Designing a minibinder for a SapC family protein

The target is a SapC family protein from Alphaproteobacteria.

Target sequence: MIYWKELYESPRRLTSKWGHHRIFAPESYELVRTLQLVPIVHPEALRLAAYFPIVWRVQDDGAVLCVLRSLVAGGLGHPVKPTHAAGGLPLALRGFPVIAAAPAGSGEEIWIDEVVADRPTDVGAPILMEDGRLSRGAVQRIQAVGKLRQAIDTTHRLTEALTRHRLLEPWPLDFELASGGRRIRFDDLMVVRPLTSPDSDLIEHLREFGIEAATFIAAHRISLFRISTLLQAARSAMATETASPQLEEAT

Starting binder sequence: DDEKIDELIDLAQQIFLTTIDKFVSSGKIPEDLSDDEVDKIYDKAKKLMKDLEEIVDLIKKKN

A model of the two together, with the target as the first chain:
Amino acid sequence: MIYWKELYESPRRLTSKWGHHRIFAPESYELVRTLQLVPIVHPEALRLAAYFPIVWRVQDDGAVLCVLRSLVAGGLGHPVKPTHAAGGLPLALRGFPVIAAAPAGSGEEIWIDEVVADRPTDVGAPILMEDGRLSRGAVQRIQAVGKLRQAIDTTHRLTEALTRHRLLEPWPLDFELASGGRRIRFDDLMVVRPLTSPDSDLIEHLREFGIEAATFIAAHRISLFRISTLLQAARSAMATETASPQLEEAT
Amino acid sequence: DDEKIDELIDLAQQIFLTTIDKFVSSGKIPEDLSDDEVDKIYDKAKKLMKDLEEIVDLIKKKN
């Protein structure tokens, strides 16, 4: 029922008991700052391609479309565009702590991840106003989740079609961050394979989905160049860490 | 006819995608592209994507 539920720590249905729960700016939450592989839907791919590689992650029940935001744990990886809030924030994180879930029974249920904003960057706002209406912040998050929910099934069908047409291949990452030092490895990523001309598998796929599929594949392929900026950010972070790990007198 | 129009659209999309894929090229993505260089590649690819959409729309309107 909850999409990507393994991301969330304490998912709960929103009830009147939770109306006073405060929602903070997205970067106040550890998940938003630190999640390296973020599930996405295909309509946000062109926007996100400006910031991050778009890839698939292999899971038990198939491949999941994601963005790779950082090569190192805890670091957000775009050194020239330090904030992701304006353009680089995936819908799942724009909605957080509101969670995308399939509609249930007689109506829409609102789900939240009941977690503490460990680094609040604002005073926050309640989910419900005193008159019982949703706050503006809650509405904005519900809208982000709504866009995600509308596209999940089509994104899943697109991924299944890429698999069926033999267009996805493994894309292992293995980078050395420093000479003789730490290595970064990802062995569960997939990408669209190099295309040929003619490519009968590609033609069959494009006939099923048309121009939206072509545009999406192009966005995905171009986004892979962003790995260069993530790698440079990771190497820079390692150089800073090794240069001054023990400067307690620097204050 | 409709089959020929569909074939032209498929061919245009395939040429576009294989042209874009040459930017990625067979093998490794360069590790030393600057953010400005990646932005330039992205902006050029985005314009090509928009041009393709316009071409497809023009072909479909003639049918």

However plausible they look, all structures and binding effects here are computed, not measured.

The first mutant changes aspartate 10 to glutamate in the binder's first helix, where Asp10 packs against target Ile203 and forms a salt bridge with target Arg207. Predicted affinity is essentially unchanged, and the starting design remains the running best. Glu10 makes no lasting contact, which suggests the bridge is dispensable.

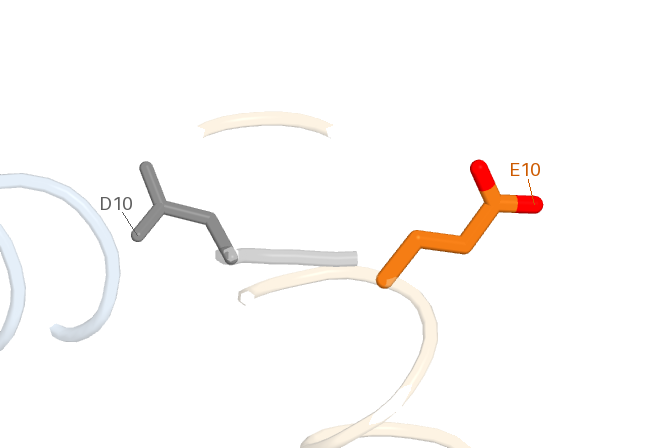
Aspartate 10 to glutamate, with the old binder overlaid on the new pose, the old side chain gray, the new one orange, and no target residue (otherwise blue) near enough to draw. These views use one predicted model apiece and draw its polar contacts as dashes; a bond that most other predictions lack is treated as absent in the text.

Next come isoleucine 20 to glutamate in the first helix, and aspartate 39 to glutamate and methionine 49 to arginine in the second. On the target, Ile20 touches Ile222, Asp39 pairs with Lys81 and Arg226, and Met49 meets Leu46 and Ala218. Predicted binding is far weaker, and no reliable complex emerges. Placing two charges against nonpolar surface is a likely cause, though neither is tested alone.

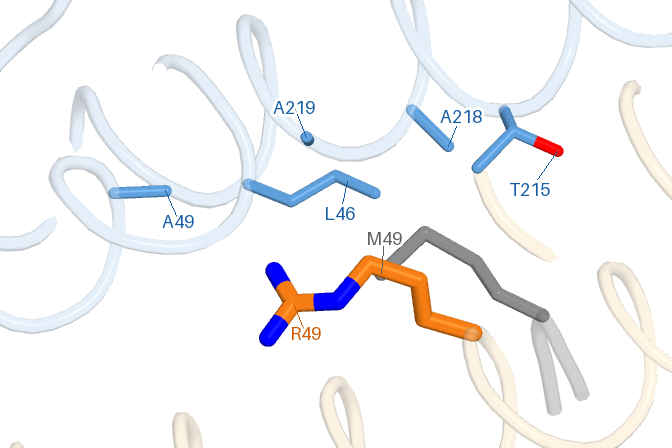
Methionine 49 to arginine, with target Leu46, Ala49, Thr215, Ala218 and Ala219.

Leucine 52 to isoleucine alters a second-helix residue resting on target Ile211. This mutant is predicted to bind worse. Ile52 only grazes Ile211, and binder Pro30 loses target Phe225. Branching closer to the backbone probably shortens the side chain's useful reach.

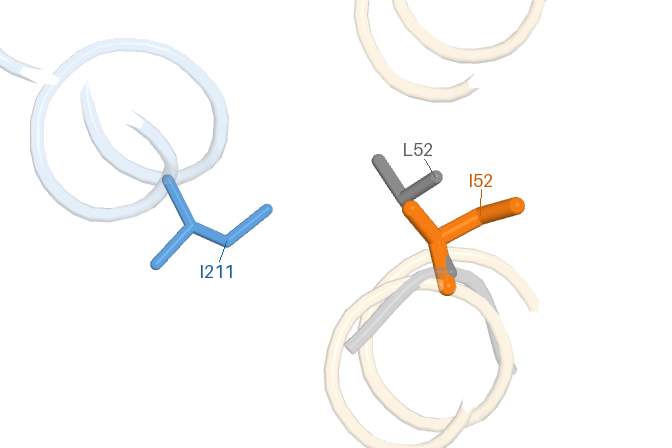
Leucine 52 to isoleucine, with target Ile211.

Aspartate 35 to proline falls near the start of the second helix, where Asp35 touches target Thr229. Predicted affinity rises, making this the running best. Pro35 merely brushes target Arg226, Thr229 and Gln232, while binder Thr18 gains target Thr196 and binder Pro30 loses target Phe225. Proline suits a helix's first turn, so the benefit may come from a stiffer backbone.

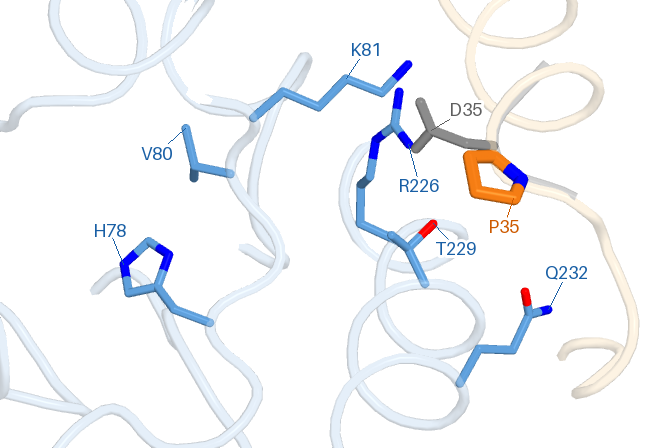
Aspartate 35 to proline, with target His78, Val80, Lys81, Arg226, Thr229 and Gln232.

Another mutant combines leucine 33 to arginine, valine 38 to glutamate and methionine 49 to phenylalanine. Leu33, in the loop between the helices, packs on target Phe225 and hydrogen-bonds through its backbone to target Ser228 and Gln232. Val38 touches target Phe225 and Arg226, and Met49 touches target Leu46, Ala218 and Ala219. It is predicted to bind much more weakly, with no dependable pose. Charges around Phe225 or a rigid ring at 49 could each be responsible.

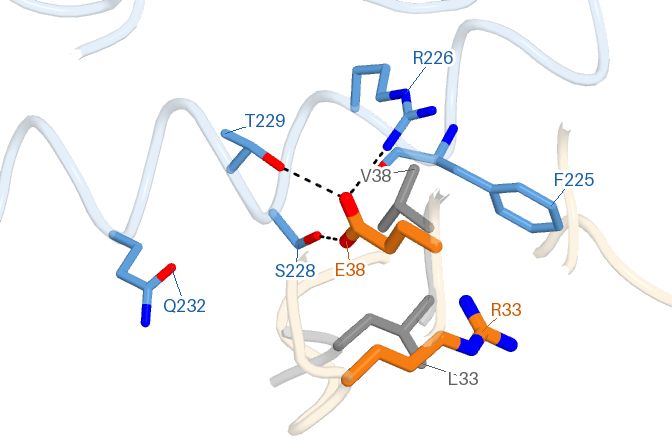
Valine 38 to glutamate and leucine 33 to arginine, with target Phe225, Arg226, Ser228, Thr229 and Gln232.

Glycine 27 to alanine and aspartate 32 to serine, both in the loop, accompany glutamate 53 to isoleucine in the second helix. On the target, Gly27 skims Trp171, Asp32 skims Gln232, and Glu53 lies against Ile211 and Thr215. Predicted affinity falls sharply. Ala27 reaches target Phe225, Ser32 has no steady partner, and Ile53 keeps both neighbours. Binder Gln13 and Ile29 lose target Leu206 and Ile227, respectively, but these modest shifts hardly explain the drop.

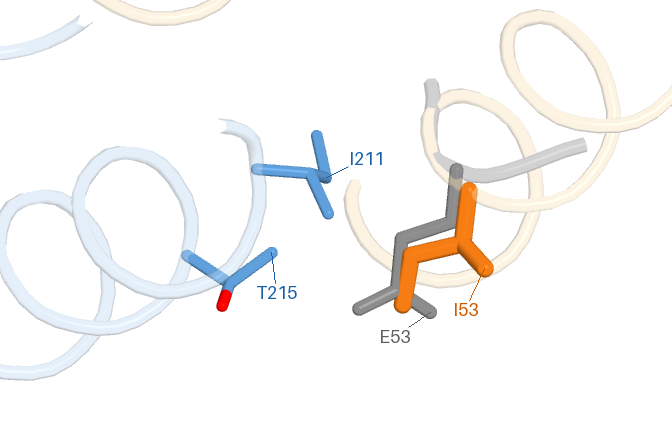
Glutamate 53 to isoleucine, with target Ile211 and Thr215.

The next substitutions are phenylalanine 23 to alanine in the first helix, isoleucine 29 to methionine in the loop and lysine 46 to arginine in the second helix. Phe23 touches target Phe225, Ile29 nestles among target Trp171, Leu224, Phe225 and Ile227, and Lys46 meets target Leu46. The mutant is predicted to bind far worse. Ala23 loses contact, Met29 and Arg46 keep only glancing ones, and binder Ile41 leaves Phe225, although binder Pro30 regains it. Thinner packing around that ring may contribute, but no single substitution can be blamed.

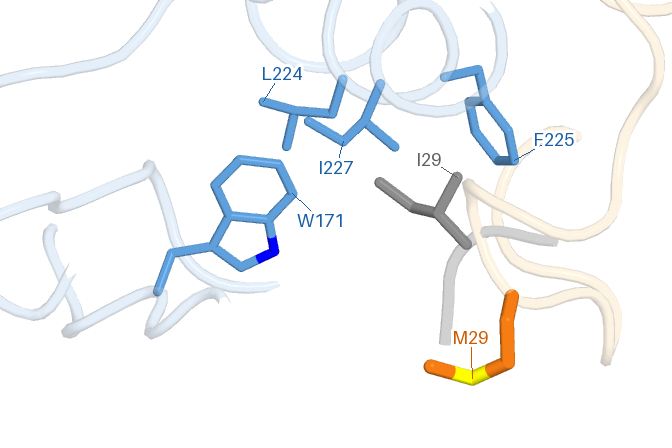
Isoleucine 29 to methionine, with target Trp171, Leu224, Phe225 and Ile227.

Leucine 17 to methionine changes a first-helix residue surrounded by target Leu202, Leu206, Ala214, Ile217 and Ala218. Predicted binding is much weaker. Met17 touches only target Leu195, and binder Gln13 and Thr18 lose target Ala214 and Thr196, respectively. Since methionine is also hydrophobic, the pocket seems to need leucine's particular shape.

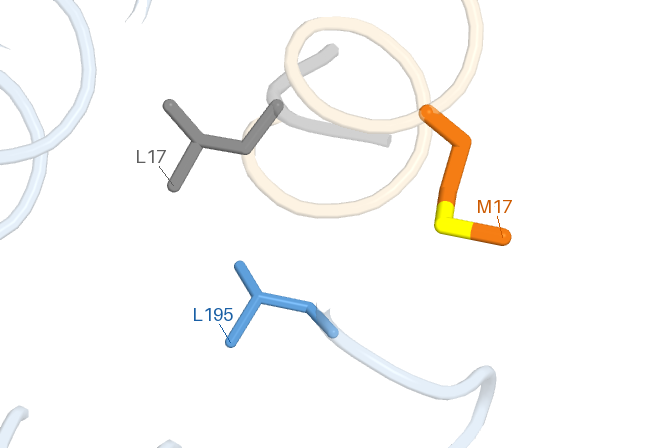
Leucine 17 to methionine beside target Leu195, with the old binder overlaid on the new pose.

Aspartate 10 to glutamate returns with phenylalanine 16 to methionine and aspartate 39 to phenylalanine. Asp10 and Asp39 form salt bridges with target Arg207 and Arg226, respectively, and first-helix Phe16 covers target Ala218. Predicted affinity falls steeply, and the binder's placement becomes uncertain. Glu10 was tolerated alone, so suspicion rests on losing the ring at 16 or the charge at 39.

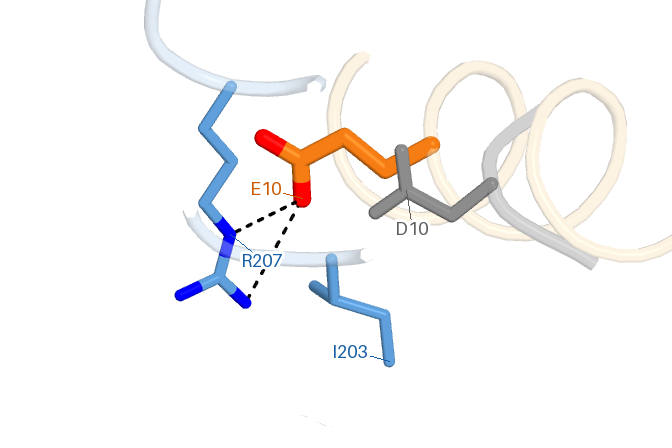
Aspartate 10 to glutamate, with target Ile203 and Arg207.

Serine 25 to methionine affects a first-helix position with no consistent target contact. The mutant is predicted to bind more weakly. Met25 reaches target Arg221, and binder Gln14 and Met49 gain target Pro198 and Thr215, but binder Gln13 and Phe23 lose target Leu206 and Phe225. The added bulk may shift the helix away from more useful packing.

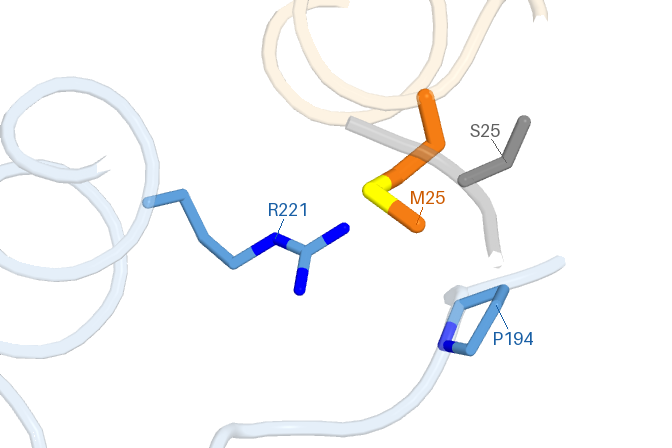
Serine 25 to methionine, with target Pro194 and Arg221.

Alanine 45 to leucine enlarges a second-helix residue facing target Ile222. Predicted binding is far weaker. Leu45 still touches Ile222, but on the other helix binder Gln14 loses its hydrogen bond to the backbone of target Asp199, and binder Thr18 leaves target Leu195 and Thr196. The larger side chain probably wedges the binder out of position.

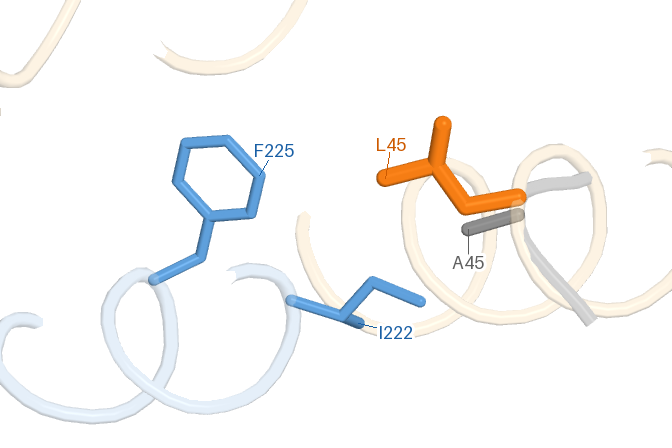
Alanine 45 to leucine, with target Ile222 and Phe225.

Phenylalanine 16 to lysine, glutamate 31 to lysine and aspartate 39 to asparagine come together. On the target, Phe16 covers Ala218, the loop's Glu31 touches Phe175 and Leu231 and pairs with Arg235, and Asp39 pairs with Arg226. This mutant is predicted to bind much worse and has no trustworthy pose. Removing two acids and adding two lysines plausibly suits this arginine-bearing surface poorly.

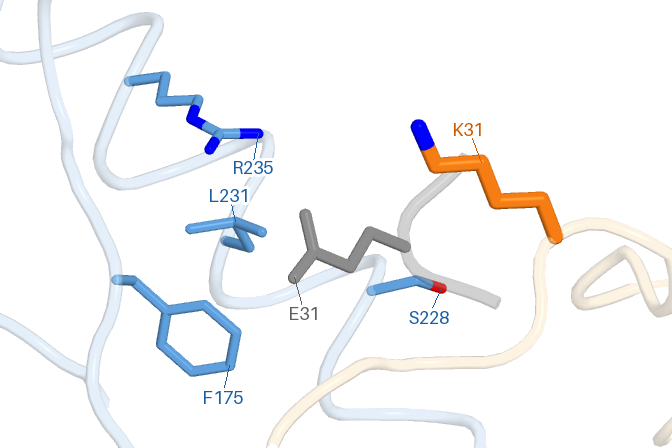
Glutamate 31 to lysine, overlaid on the earlier design's pose, with target Phe175, Ser228, Leu231 and Arg235.

Threonine 18 to methionine is joined by leucine 33 to alanine and lysine 62 to methionine. Thr18 lies along the target loop at Leu195, Thr196 and Ser197, Leu33 meets target Phe225, Ser228 and Gln232, and Lys62, near the binder's end, has no steady partner. The mutant is predicted to bind more tightly and becomes the running best. Met18 spans target Thr196 to Pro198, Ala33 keeps Phe225 and the backbone bond to Ser228, and Met62 stays clear of the target. Binder Gln13 gains a hydrogen bond to the backbone of target Ile211, and binder Phe16 and Ile20 gain target Ala214 and Ala218, while binder Phe23 and Ile29 stop packing on Phe225. The first helix may be better seated, though the credit cannot be divided.

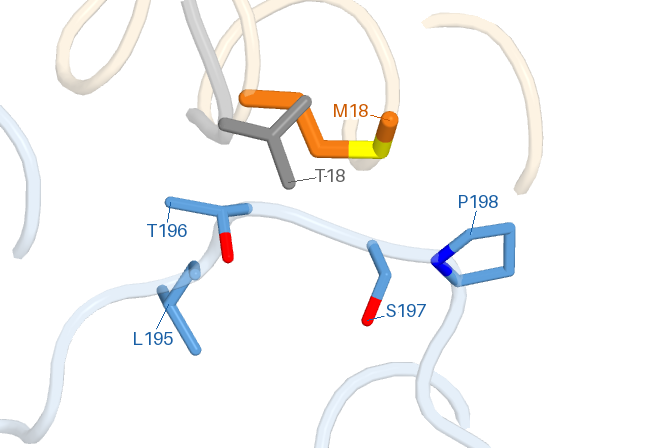
Threonine 18 to methionine, with target Leu195, Thr196, Ser197 and Pro198.

Glutamate 3 to alanine, isoleucine 20 to asparagine and aspartate 39 to asparagine follow. Glu3, near the binder's start, has no stable contact, Ile20 packs on target Ala218, and Asp39 pairs with target Arg226. Predicted affinity falls a long way, leaving no well-defined complex. A polar group on nonpolar surface and a neutralized salt bridge are both plausible causes.

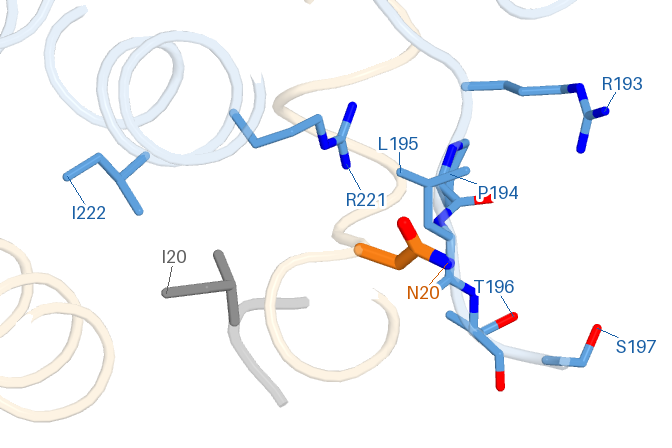
Isoleucine 20 to asparagine, overlaid on the earlier design's pose, with target Arg193 through Ser197, Arg221 and Ile222.

The next mutant carries glutamine 13 to tyrosine, aspartate 21 to glutamate and glycine 27 to leucine. In the first helix, Gln13 touches target Ala214 and hydrogen-bonds to the backbone of target Ile211, while Asp21 bonds to the backbone of target Leu195 and pairs with target Arg221. Gly27 now has no steady contact. Predicted binding is stronger, and this becomes the running best. Tyr13 keeps the hydrogen bond and packs on target Leu206, Gly210, Ile211 and Ala214. Glu21 keeps the salt bridge and trades its hydrogen bond for packing on target Pro194 and Leu195, and Leu27 reaches target Phe225. Together, the added packing seems to outweigh contacts lost by binder Ile41, Ala45 and Met49.

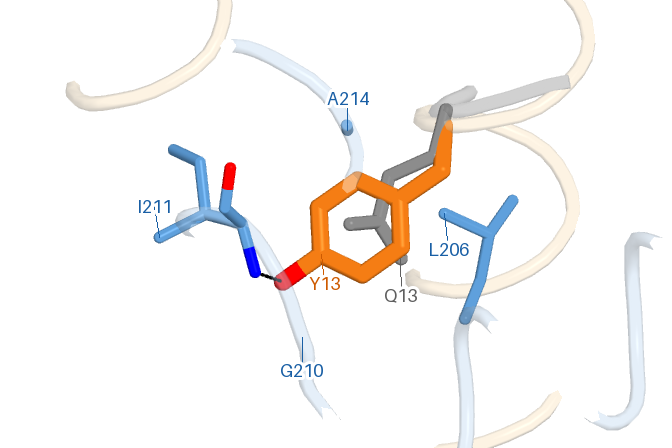
Glutamine 13 to tyrosine, with target Leu206, Gly210, Ile211 and Ala214.

Glutamate 21 to leucine is combined with glutamate 31 to arginine and glutamate 53 to isoleucine. On the target, Glu21 meets Pro194, Leu195 and Arg221, Glu31 touches Phe175, and Glu53 touches Ile211. The mutant is predicted to bind far more weakly, without a credible pose. Losing three acids, including Arg221's partner, probably spoils the charge match.

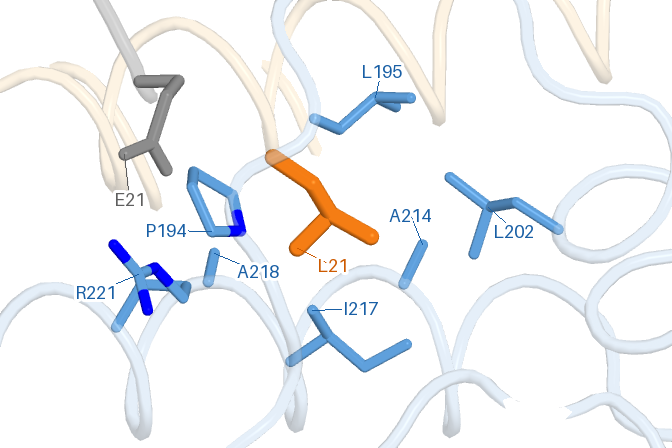
Glutamate 21 to leucine, overlaid on the earlier design's pose, with target residues including Pro194, Leu195 and Arg221.

Leucine 17 to valine comes with glutamate 21 to threonine and tyrosine 42 to phenylalanine. Leu17 fills the pocket of target Leu195, Leu202, Leu206, Ile217 and Ala218, and Glu21 pairs with target Arg221. Tyr42, in the second helix, packs on target Leu46, Ala49 and Ala50 and hydrogen-bonds to the backbone of Leu46. Predicted binding is much weaker, and no pose is convincing. Valine likely underfills the pocket, but the missing charge and tyrosine hydroxyl could matter as much.

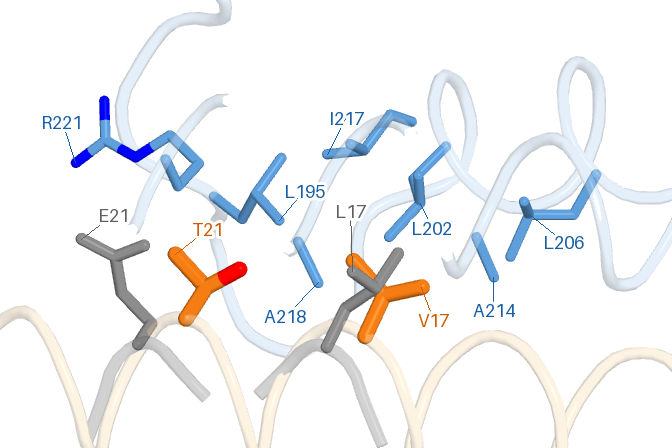
Leucine 17 to valine and glutamate 21 to threonine, with target residues including Leu202, Leu206, Ile217 and Arg221.

Isoleucine 29 to serine changes a loop residue that by now only brushes target Phe225. The mutant is predicted to bind better and becomes the running best. Ser29 also just brushes the ring, but binder Pro30 gains a backbone-to-backbone hydrogen bond with target Ser228. Shedding a little-used bulky side chain may let the loop settle closer.

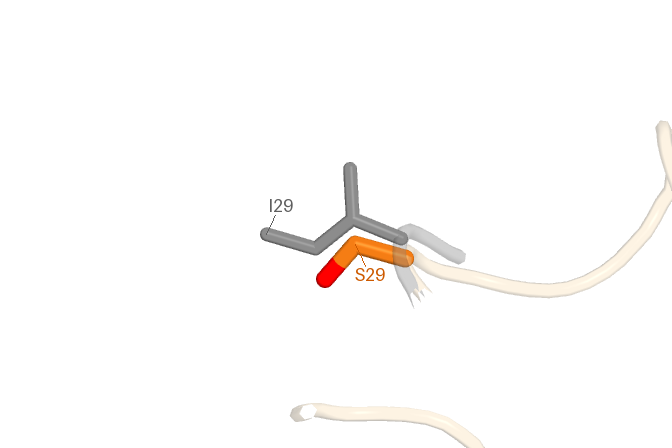
Isoleucine 29 to serine, with no target residue near enough to draw.

This mutant is the best overall, carrying Tyr13, Met18, Glu21, Leu27, Ser29, Ala33, Pro35 and Met62. It has a confidently modelled interface and is predicted to bind far more tightly than the starting design.

Final binder sequence: DDEKIDELIDLAYQIFLMTIEKFVSSLKSPEDASPDEVDKIYDKAKKLMKDLEEIVDLIKKMN

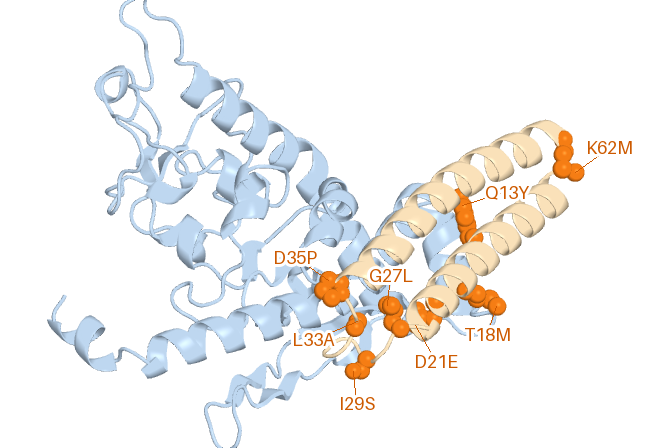
The final complex, with the target pale blue, the binder pale orange and side chains that differ from the start as orange spheres.

The predictions favor a closely fitted, mostly nonpolar face against the target's helical surface from Leu202 to Phe225. On the binder, the clearest preferences, each tested alone, are leucine in the pocket at 17, small alanine at 45, leucine over isoleucine at 52, serine over methionine at 25 and proline at 35. Serine at 29 is favored once Leu27 and Pro30 lie against target Phe225.

Combined substitutions give less certain support for binder Tyr13 beside target Ile211, Met18 along the target loop, and hydrophobic side chains at binder positions 16, 20, 38 and 49. They also favor keeping acids at 21 and 39, opposite target Arg221 and Arg226, and Tyr42 with its bond to target Leu46. The salt bridge from binder Asp10 appears to matter less. The predictions argue against putting charge on the nonpolar face, replacing interface acids with basic residues, and adding bulk where the fit is already close.